Mutating an antibody Fv against holo-[acyl-carrier-protein] synthase

Target, from Hydrogenovibrio crunogenus: MIVGIGTDLVEIARIAALMTKRNEVFAKRILAQQELERFKQHGQPEKFLAKRWAAKEAISKALGTGFTQGVCFTDMIIGHTDQGQPLIELTGKTAEIAQQLGIENWSISISDEAHYAVAFVIAESRS

Starting Fv: VH: EVQLVESGGGLVQPGGSLRLSCATSGFTLSIDEISWVRQPPGKALEWLGFIILGSIHGTTEYSASVKGRFSISRDNSQSILYLQMNTLRAEDSATYYCARDGLTPEEEEYWGQGTSVTVSS VL: DIVMTQSPSSLAVSAGEKVTMSCKSSQSLRARTNSKNALAWYQQKPGQSPKLLIYWASTRASGVPDRFTGSGSGTDFTLTINGVQAEDLAVYYCKQDYGSETFGGGTKLELK

Modelled complex:
Amino acid sequence: MIVGIGTDLVEIARIAALMTKRNEVFAKRILAQQELERFKQHGQPEKFLAKRWAAKEAISKALGTGFTQGVCFTDMIIGHTDQGQPLIELTGKTAEIAQQLGIENWSISISDEAHYAVAFVIAESRS
Amino acid sequence: EVQLVESGGGLVQPGGSLRLSCATSGFTLSIDEISWVRQPPGKALEWLGFIILGSIHGTTEYSASVKGRFSISRDNSQSILYLQMNTLRAEDSATYYCARDGLTPEEEEYWGQGTSVTVSS
Amino acid sequence: DIVMTQSPSSLAVSAGEKVTMSCKSSQSLRARTNSKNALAWYQQKPGQSPKLLIYWASTRASGVPDRFTGSGSGTDFTLTINGVQAEDLAVYYCKQDYGSETFGGGTKLELK
Repeated sequence: MIVGIGTDLVEIARIAALMTKRNEVFAKRILAQQELERFKQHGQPEKFLAKRWAAKEAISKALGTGFTQGVCFTDMIIGHTDQGQPLIELTGKTAEIAQQLGIENWSISISDEAHYAVAFVIAESRS
Repeated sequence: EVQLVESGGGLVQPGGSLRLSCATSGFTLSIDEISWVRQPPGKALEWLGFIILGSIHGTTEYSASVKGRFSISRDNSQSILYLQMNTLRAEDSATYYCARDGLTPEEEEYWGQGTSVTVSS
Repeated sequence: DIVMTQSPSSLAVSAGEKVTMSCKSSQSLRARTNSKNALAWYQQKPGQSPKLLIYWASTRASGVPDRFTGSGSGTDFTLTINGVQAEDLAVYYCKQDYGSETFGGGTKLELK
């Protein structure tokens, strides 16, 4: 059963502007510790961060909370399968809220082009 | 055009609470950065915090001086940002401004005219 | 937290003179990602809201007259007004925005 869905569209240039204005402190507020090493090595850091922003915003929408009740960016880890497909791992208070909602599975798709990144997220419970 | 209008200031007793509003217009509710800044009479400007607006809510950051007592939030349906101030002290007496921080060189920075808060018994 | 120190606290000058004021930060404001300095200068005229003059230490905001010049890098920054005019009577603030934000204490410009 679908518990929630979320989508978010992000202009990459606006993320790039925030990176310029707030430097590496901004990235540390968006990325989980586990994601920071990949960020540091990424050849296109503005696209990396824009995709994470879109994914994590979409997760918050699928939870129905936004960034309230202790839900935060750094609780969310965007990983990948061996085939390169994105995966969601939640920690902390964000994971507790997902468990309280009965969410057992997450599905995510992320796309980008020259100007935008988009993420779409589905949260599911057992039927 | 971008406009910001603060409201909700007034007289409040020590230990009390007050919610300020910042009515916004002239920009879309996409990624933007809005700050709250205060200025006690005859004193320097003091940054209080900002919110980076996302599609629903945003991420916030606060100065050490107000963290835990003040919070920034939004009401997308009315294009309004709030500054919730709790456990007020005499030192919180000031004019309070909201400001839109330009993210790119092409974007101008806009400030409201301010709203006055007096904390006094 | 980054501490911002402005000096002097006030200046009195005649119209047409050159004015220089200092802003120092407790740590470098040079951003690692783009080598720009996260330092801005603001003007606040009596009874008015602050107005952005300079960002990235030396870039003038739109509509700011050429007489305003920002310089410096790292921890030491300077605002210069070449040929002060009557309308420049204001308090001038520097602000760091390296991650959070901190204003300096201000420099009050007065005309003799």

The site was largely helical. It combined a basic stretch (R14, K21, R22, R29), hydrophobic side chains (I15, L18, F26, W53, F67, F73) and a charged cluster (D8, E57, K61). Binder residues are marked VH or VL and numbered sequentially along each chain; unmarked residues belong to the target. All structures and binding effects were computed rather than measured, and may be mistaken.

The first variant, I to F at VH position 31 with D to G at VH position 32, was likely a wash. In CDR-H1, VH F31 kept the isoleucine's contacts with R14, I15 and W53 and added V10 and L18, while VH G32 gave up a salt bridge to R14. The effects may have cancelled, or both may have been small. The starting design remained the running best.

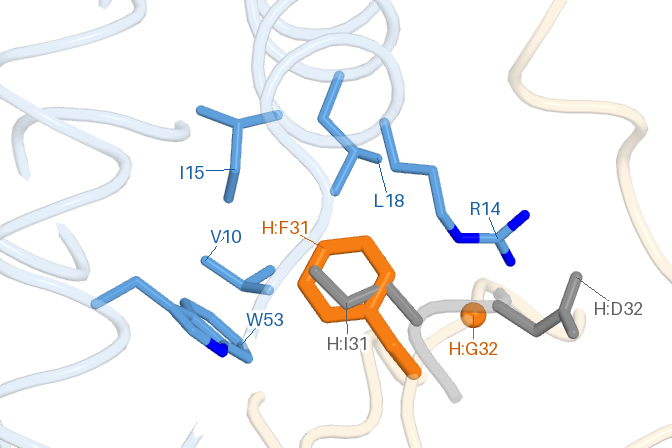
VH I31F and D32G with target V10, R14, I15, L18 and W53; in close-ups, old side chains are gray, new ones orange and target residues blue. Only one of the repeated predictions is pictured each time, with dashes for its possible hydrogen bonds; the text follows the consensus of the predictions, so the two can differ.

Once F to R at VH position 50 and G to K at VH position 54 were made, the predicted interaction was undermined. In CDR-H2, VH R50 replaced packing against R22 with a like charge beside it. VH K54 formed a salt bridge to D8 and reached L9, V10 and W53, but neighboring VH S55 lost its hydrogen bonds to D8 and K61. Either mutation could have been responsible.

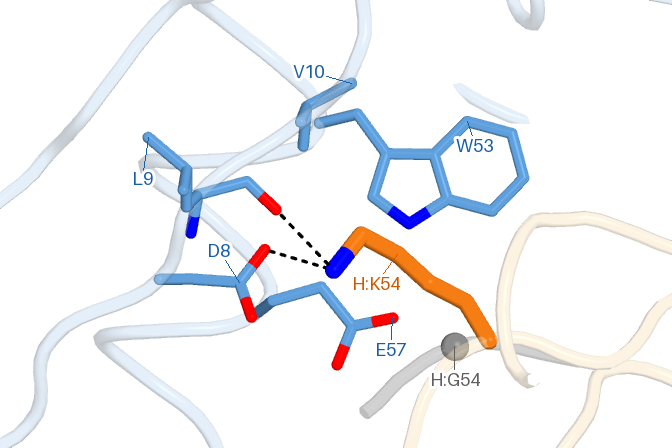
VH G54K with target D8, L9, V10, W53 and E57.

Predicted binding with G to D at VH position 54, on its own, worsened. The glycine had only grazed W53 and E57; the aspartate pressed against both, placing acid beside acid. VH S55 lost the same hydrogen bonds. Since opposite charges both coincided with that loss, adding a side chain here may itself have disturbed the loop.

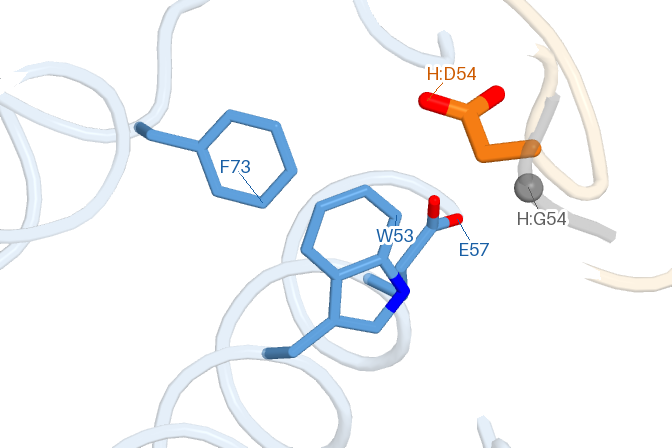
VH G54D with target W53, E57 and F73.

For I to P at VH position 56, the model expected binding to fall sharply. Proline still lay against K61, but both VH S55 hydrogen bonds again disappeared. Its ring restricts the backbone and removes the amide hydrogen, which probably distorted CDR-H2.

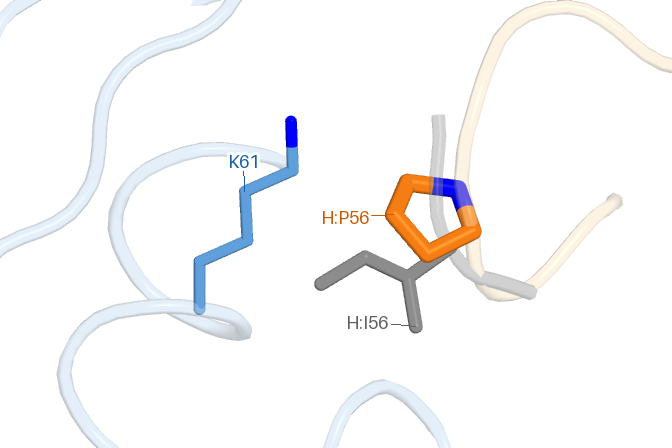
VH I56P with target K61.

E to Y at VH position 107 was likely a setback. The CDR-H3 glutamate had formed a salt bridge with R14, whereas tyrosine found no lasting contact, suggesting that this charge pair mattered.

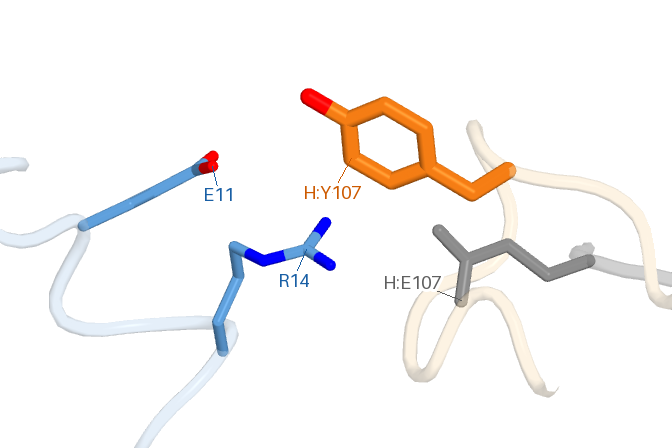
VH E107Y with target E11 and R14.

Once D to T at VH position 32 was made, the modelled interaction was strengthened, and this variant became the running best. Threonine only brushed R14, so this salt bridge appeared dispensable, as the earlier glycine had hinted. VH R100 no longer sat close to the like-charged R14, and new hydrogen bonds joined the VH T60 backbone to R29, VL T33 to T20 and VL Y98 to N23, although VL D97 lost one to R22. The benefit may have come from a resettling of the interface.

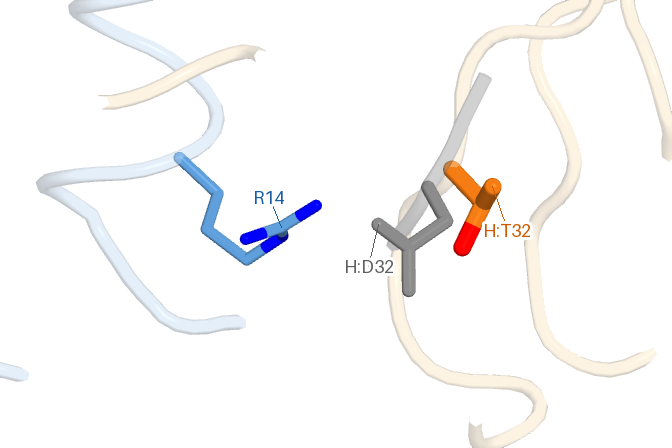
VH D32T with target R14.

Predicted binding with H to Y at VH position 57 and T to F at VL position 33 improved, and both were carried forward. The histidine had by then been resting on F67 and F73, with a backbone hydrogen bond to E57. Tyrosine kept these and extended to I30 and W53. In CDR-L1, VL F33 traded the hydrogen bond to T20 for packing on M19. Both rings plausibly buried more hydrophobic surface, though their contributions could not be separated.

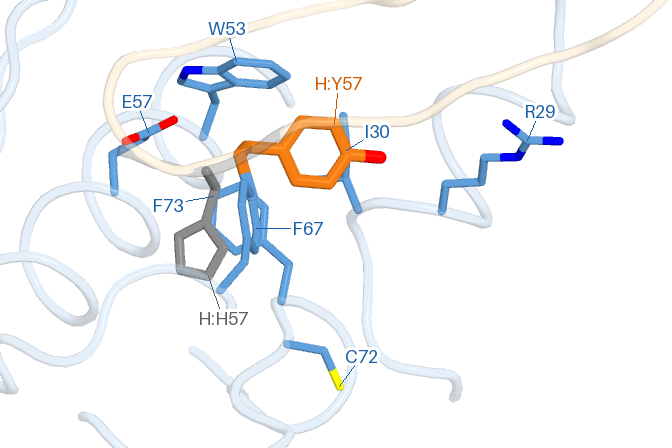
VH H57Y with target R29, I30, W53, E57, F67, C72 and F73.

For I to L at VH position 56 with G to E at VH position 58, the model expected binding to rise, and the pair joined the running best. Leucine retained the backbone hydrogen bond to E57 and the packing on K61, G66 and F67, but no longer reached S60. Neither glycine nor glutamate at VH 58 held a steady contact, so the contacts left the gain unexplained.

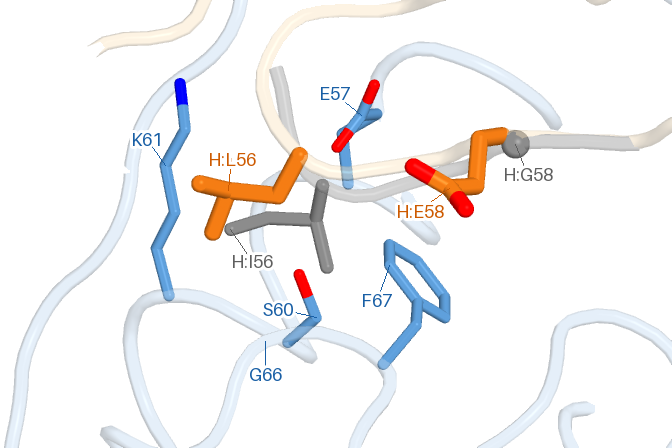
VH I56L and G58E with target E57, S60, K61, G66 and F67.

F to L at VH position 50 with G to Y at VH position 54 was likely a major setback. Leucine still packed on R22. Tyrosine filled the space by D8, W53 and E57 and hydrogen-bonded to D8 and the L9 backbone. However, VH S55 and L56 lost their backbone bonds to E57, and VH S55 lost K61. This again suggested crowding at VH 54, though the smaller residue at VH 50 may have contributed.

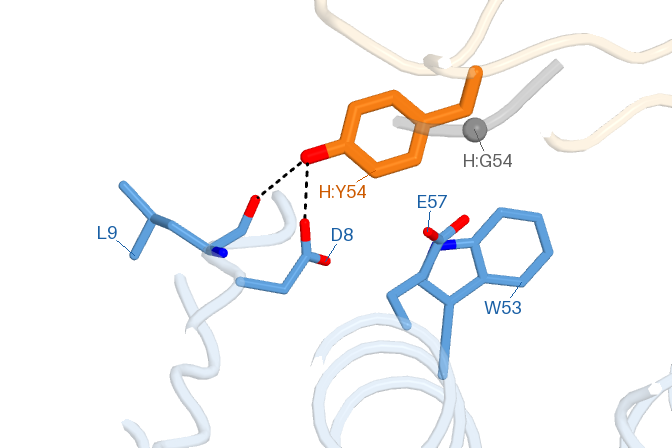
VH G54Y with target D8, L9, W53 and E57.

Once L to F at VH position 103 was made, the computed interaction was weakened. The ring touched the same R14, A17 and L18 as the leucine, while VH R100 returned to the vicinity of R14. A rigid, bulkier side chain may have fitted this helix face less well.

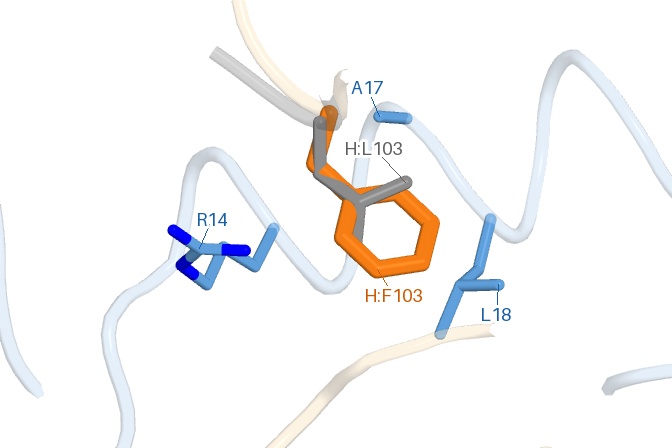
VH L103F with target R14, A17 and L18.

Predicted binding with S to N at VH position 55 and L to P at VH position 103 worsened. Asparagine kept the backbone bond to E57 but hydrogen-bonded to D8 in place of K61. Proline touched only R14, leaving A17 and L18. Either loss could have outweighed the new hydrogen bonds from CDR-H1 to R14.

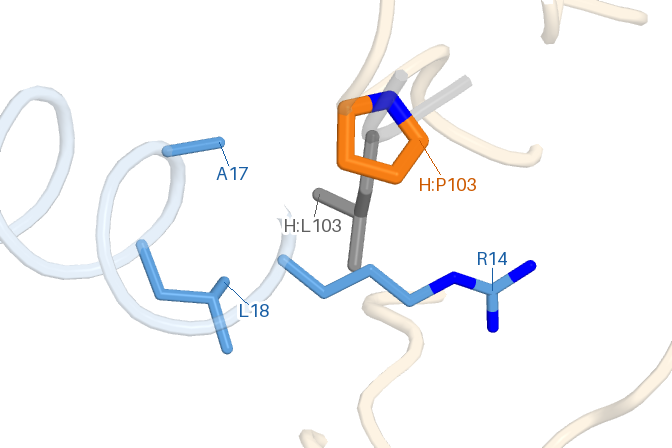
VH L103P with target R14, A17 and L18.

For Y to K at VH position 57, the model expected a steep fall in binding. Lysine still reached W53, F67 and F73 and kept the backbone bond to E57, but a flexible, charged chain was probably a poor substitute for a ring among these aromatics. VH T59 also lost its hydrogen bond to R29.

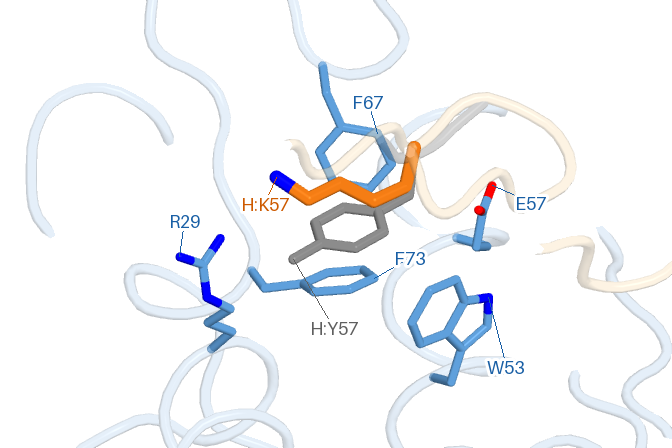
VH Y57K with target R29, W53, E57, F67 and F73.

A to V at VL position 31 was likely neutral and was not kept. Both residues packed on T20, while VL N34 stopped doing so. VH R100 approached R14 here too, so that proximity alone did not seem decisive.

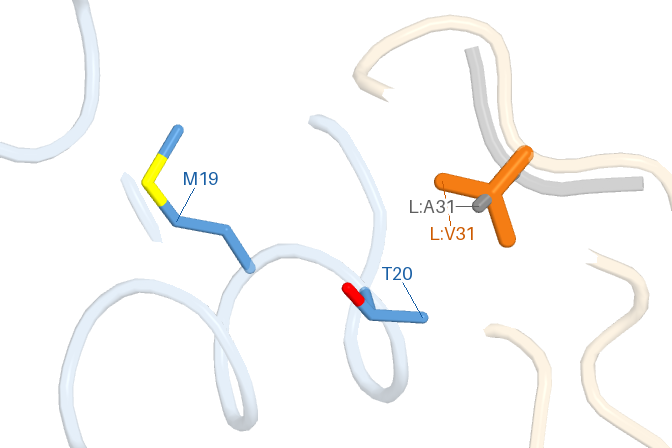
VL A31V with target M19 and T20.

Once L to Y at VH position 53 and S to V at VH position 55 were made, the predicted interaction was undermined. Tyrosine, like the leucine, hardly met W53. Valine kept the backbone bond to E57 but, lacking a hydroxyl, could only pack against K61. The missing hydrogen bond was a plausible cause, although it was not tested alone.

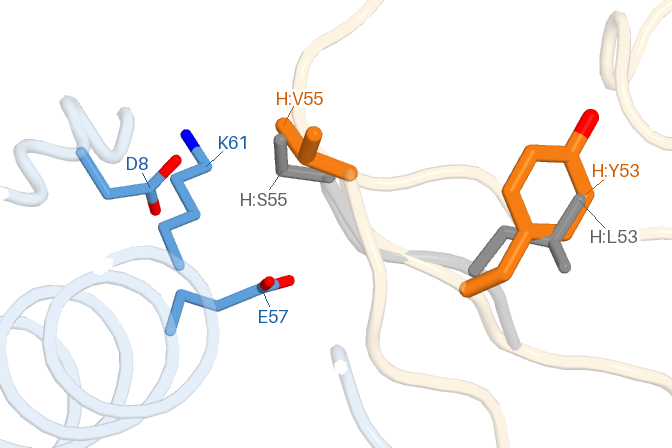
VH S55V and L53Y with target D8, E57 and K61.

Predicted binding with L to S at VH position 53 and Y to F at VH position 57 held, leaving the running best unchanged. Serine gave up only a marginal contact with W53. Phenylalanine stayed on W53 and F73 and picked up R29 and I30, while losing F67 and the backbone bond to E57. The ring seemed to matter more than its hydroxyl.

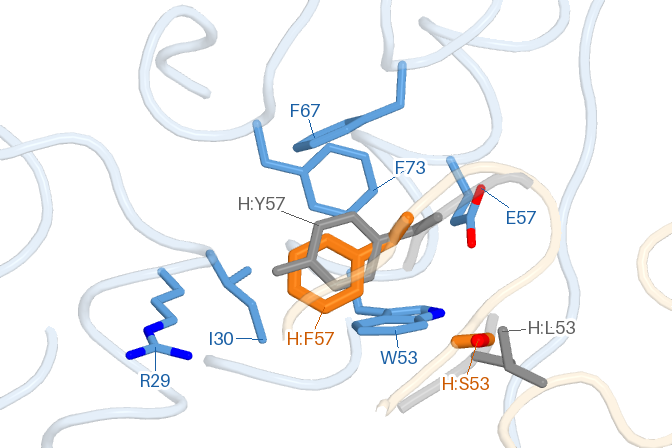
VH Y57F and L53S with target R29, I30, W53, E57, F67 and F73.

The best design overall carried VH D32T, I56L, H57Y and G58E, together with VL T33F. It was predicted to bind far better than the start, with a confidently modelled interface.

Final Fv: VH: EVQLVESGGGLVQPGGSLRLSCATSGFTLSITEISWVRQPPGKALEWLGFIILGSLYETTEYSASVKGRFSISRDNSQSILYLQMNTLRAEDSATYYCARDGLTPEEEEYWGQGTSVTVSS VL: DIVMTQSPSSLAVSAGEKVTMSCKSSQSLRARFNSKNALAWYQQKPGQSPKLLIYWASTRASGVPDRFTGSGSGTDFTLTINGVQAEDLAVYYCKQDYGSETFGGGTKLELK

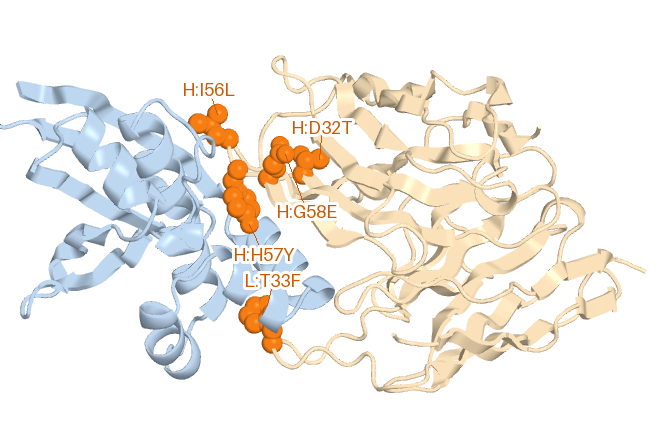
The final complex, with the target pale blue, the binder pale orange and side chains that differ from the start as orange spheres.

The predictions favored an aromatic ring at VH 57 against W53, F67 and F73, supported by leucine at VH 56, serine at VH 55 bonding to K61, and glycine at VH 54. Along the R14 helix they favored leucine at VH 103, an acid at VH 107 and threonine over aspartate at VH 32. Phenylalanine at VL 33 against M19 accompanied a gain, though only as part of a pair. VH I31, F50 and I52 supplied further packing, and acids at VH 33, 61 and 101 and VL 97 and 101 paired with K21, R22 and R29; none of these was mutated alone.

The predictions argued against lysine at VH 57, proline at VH 56, phenylalanine at VH 103 and every side chain tried at VH 54. Each variant that lost the hydrogen bond from VH 55 to K61 was predicted to bind worse, so preserving the shape of CDR-H2 appeared more valuable than adding contacts near D8.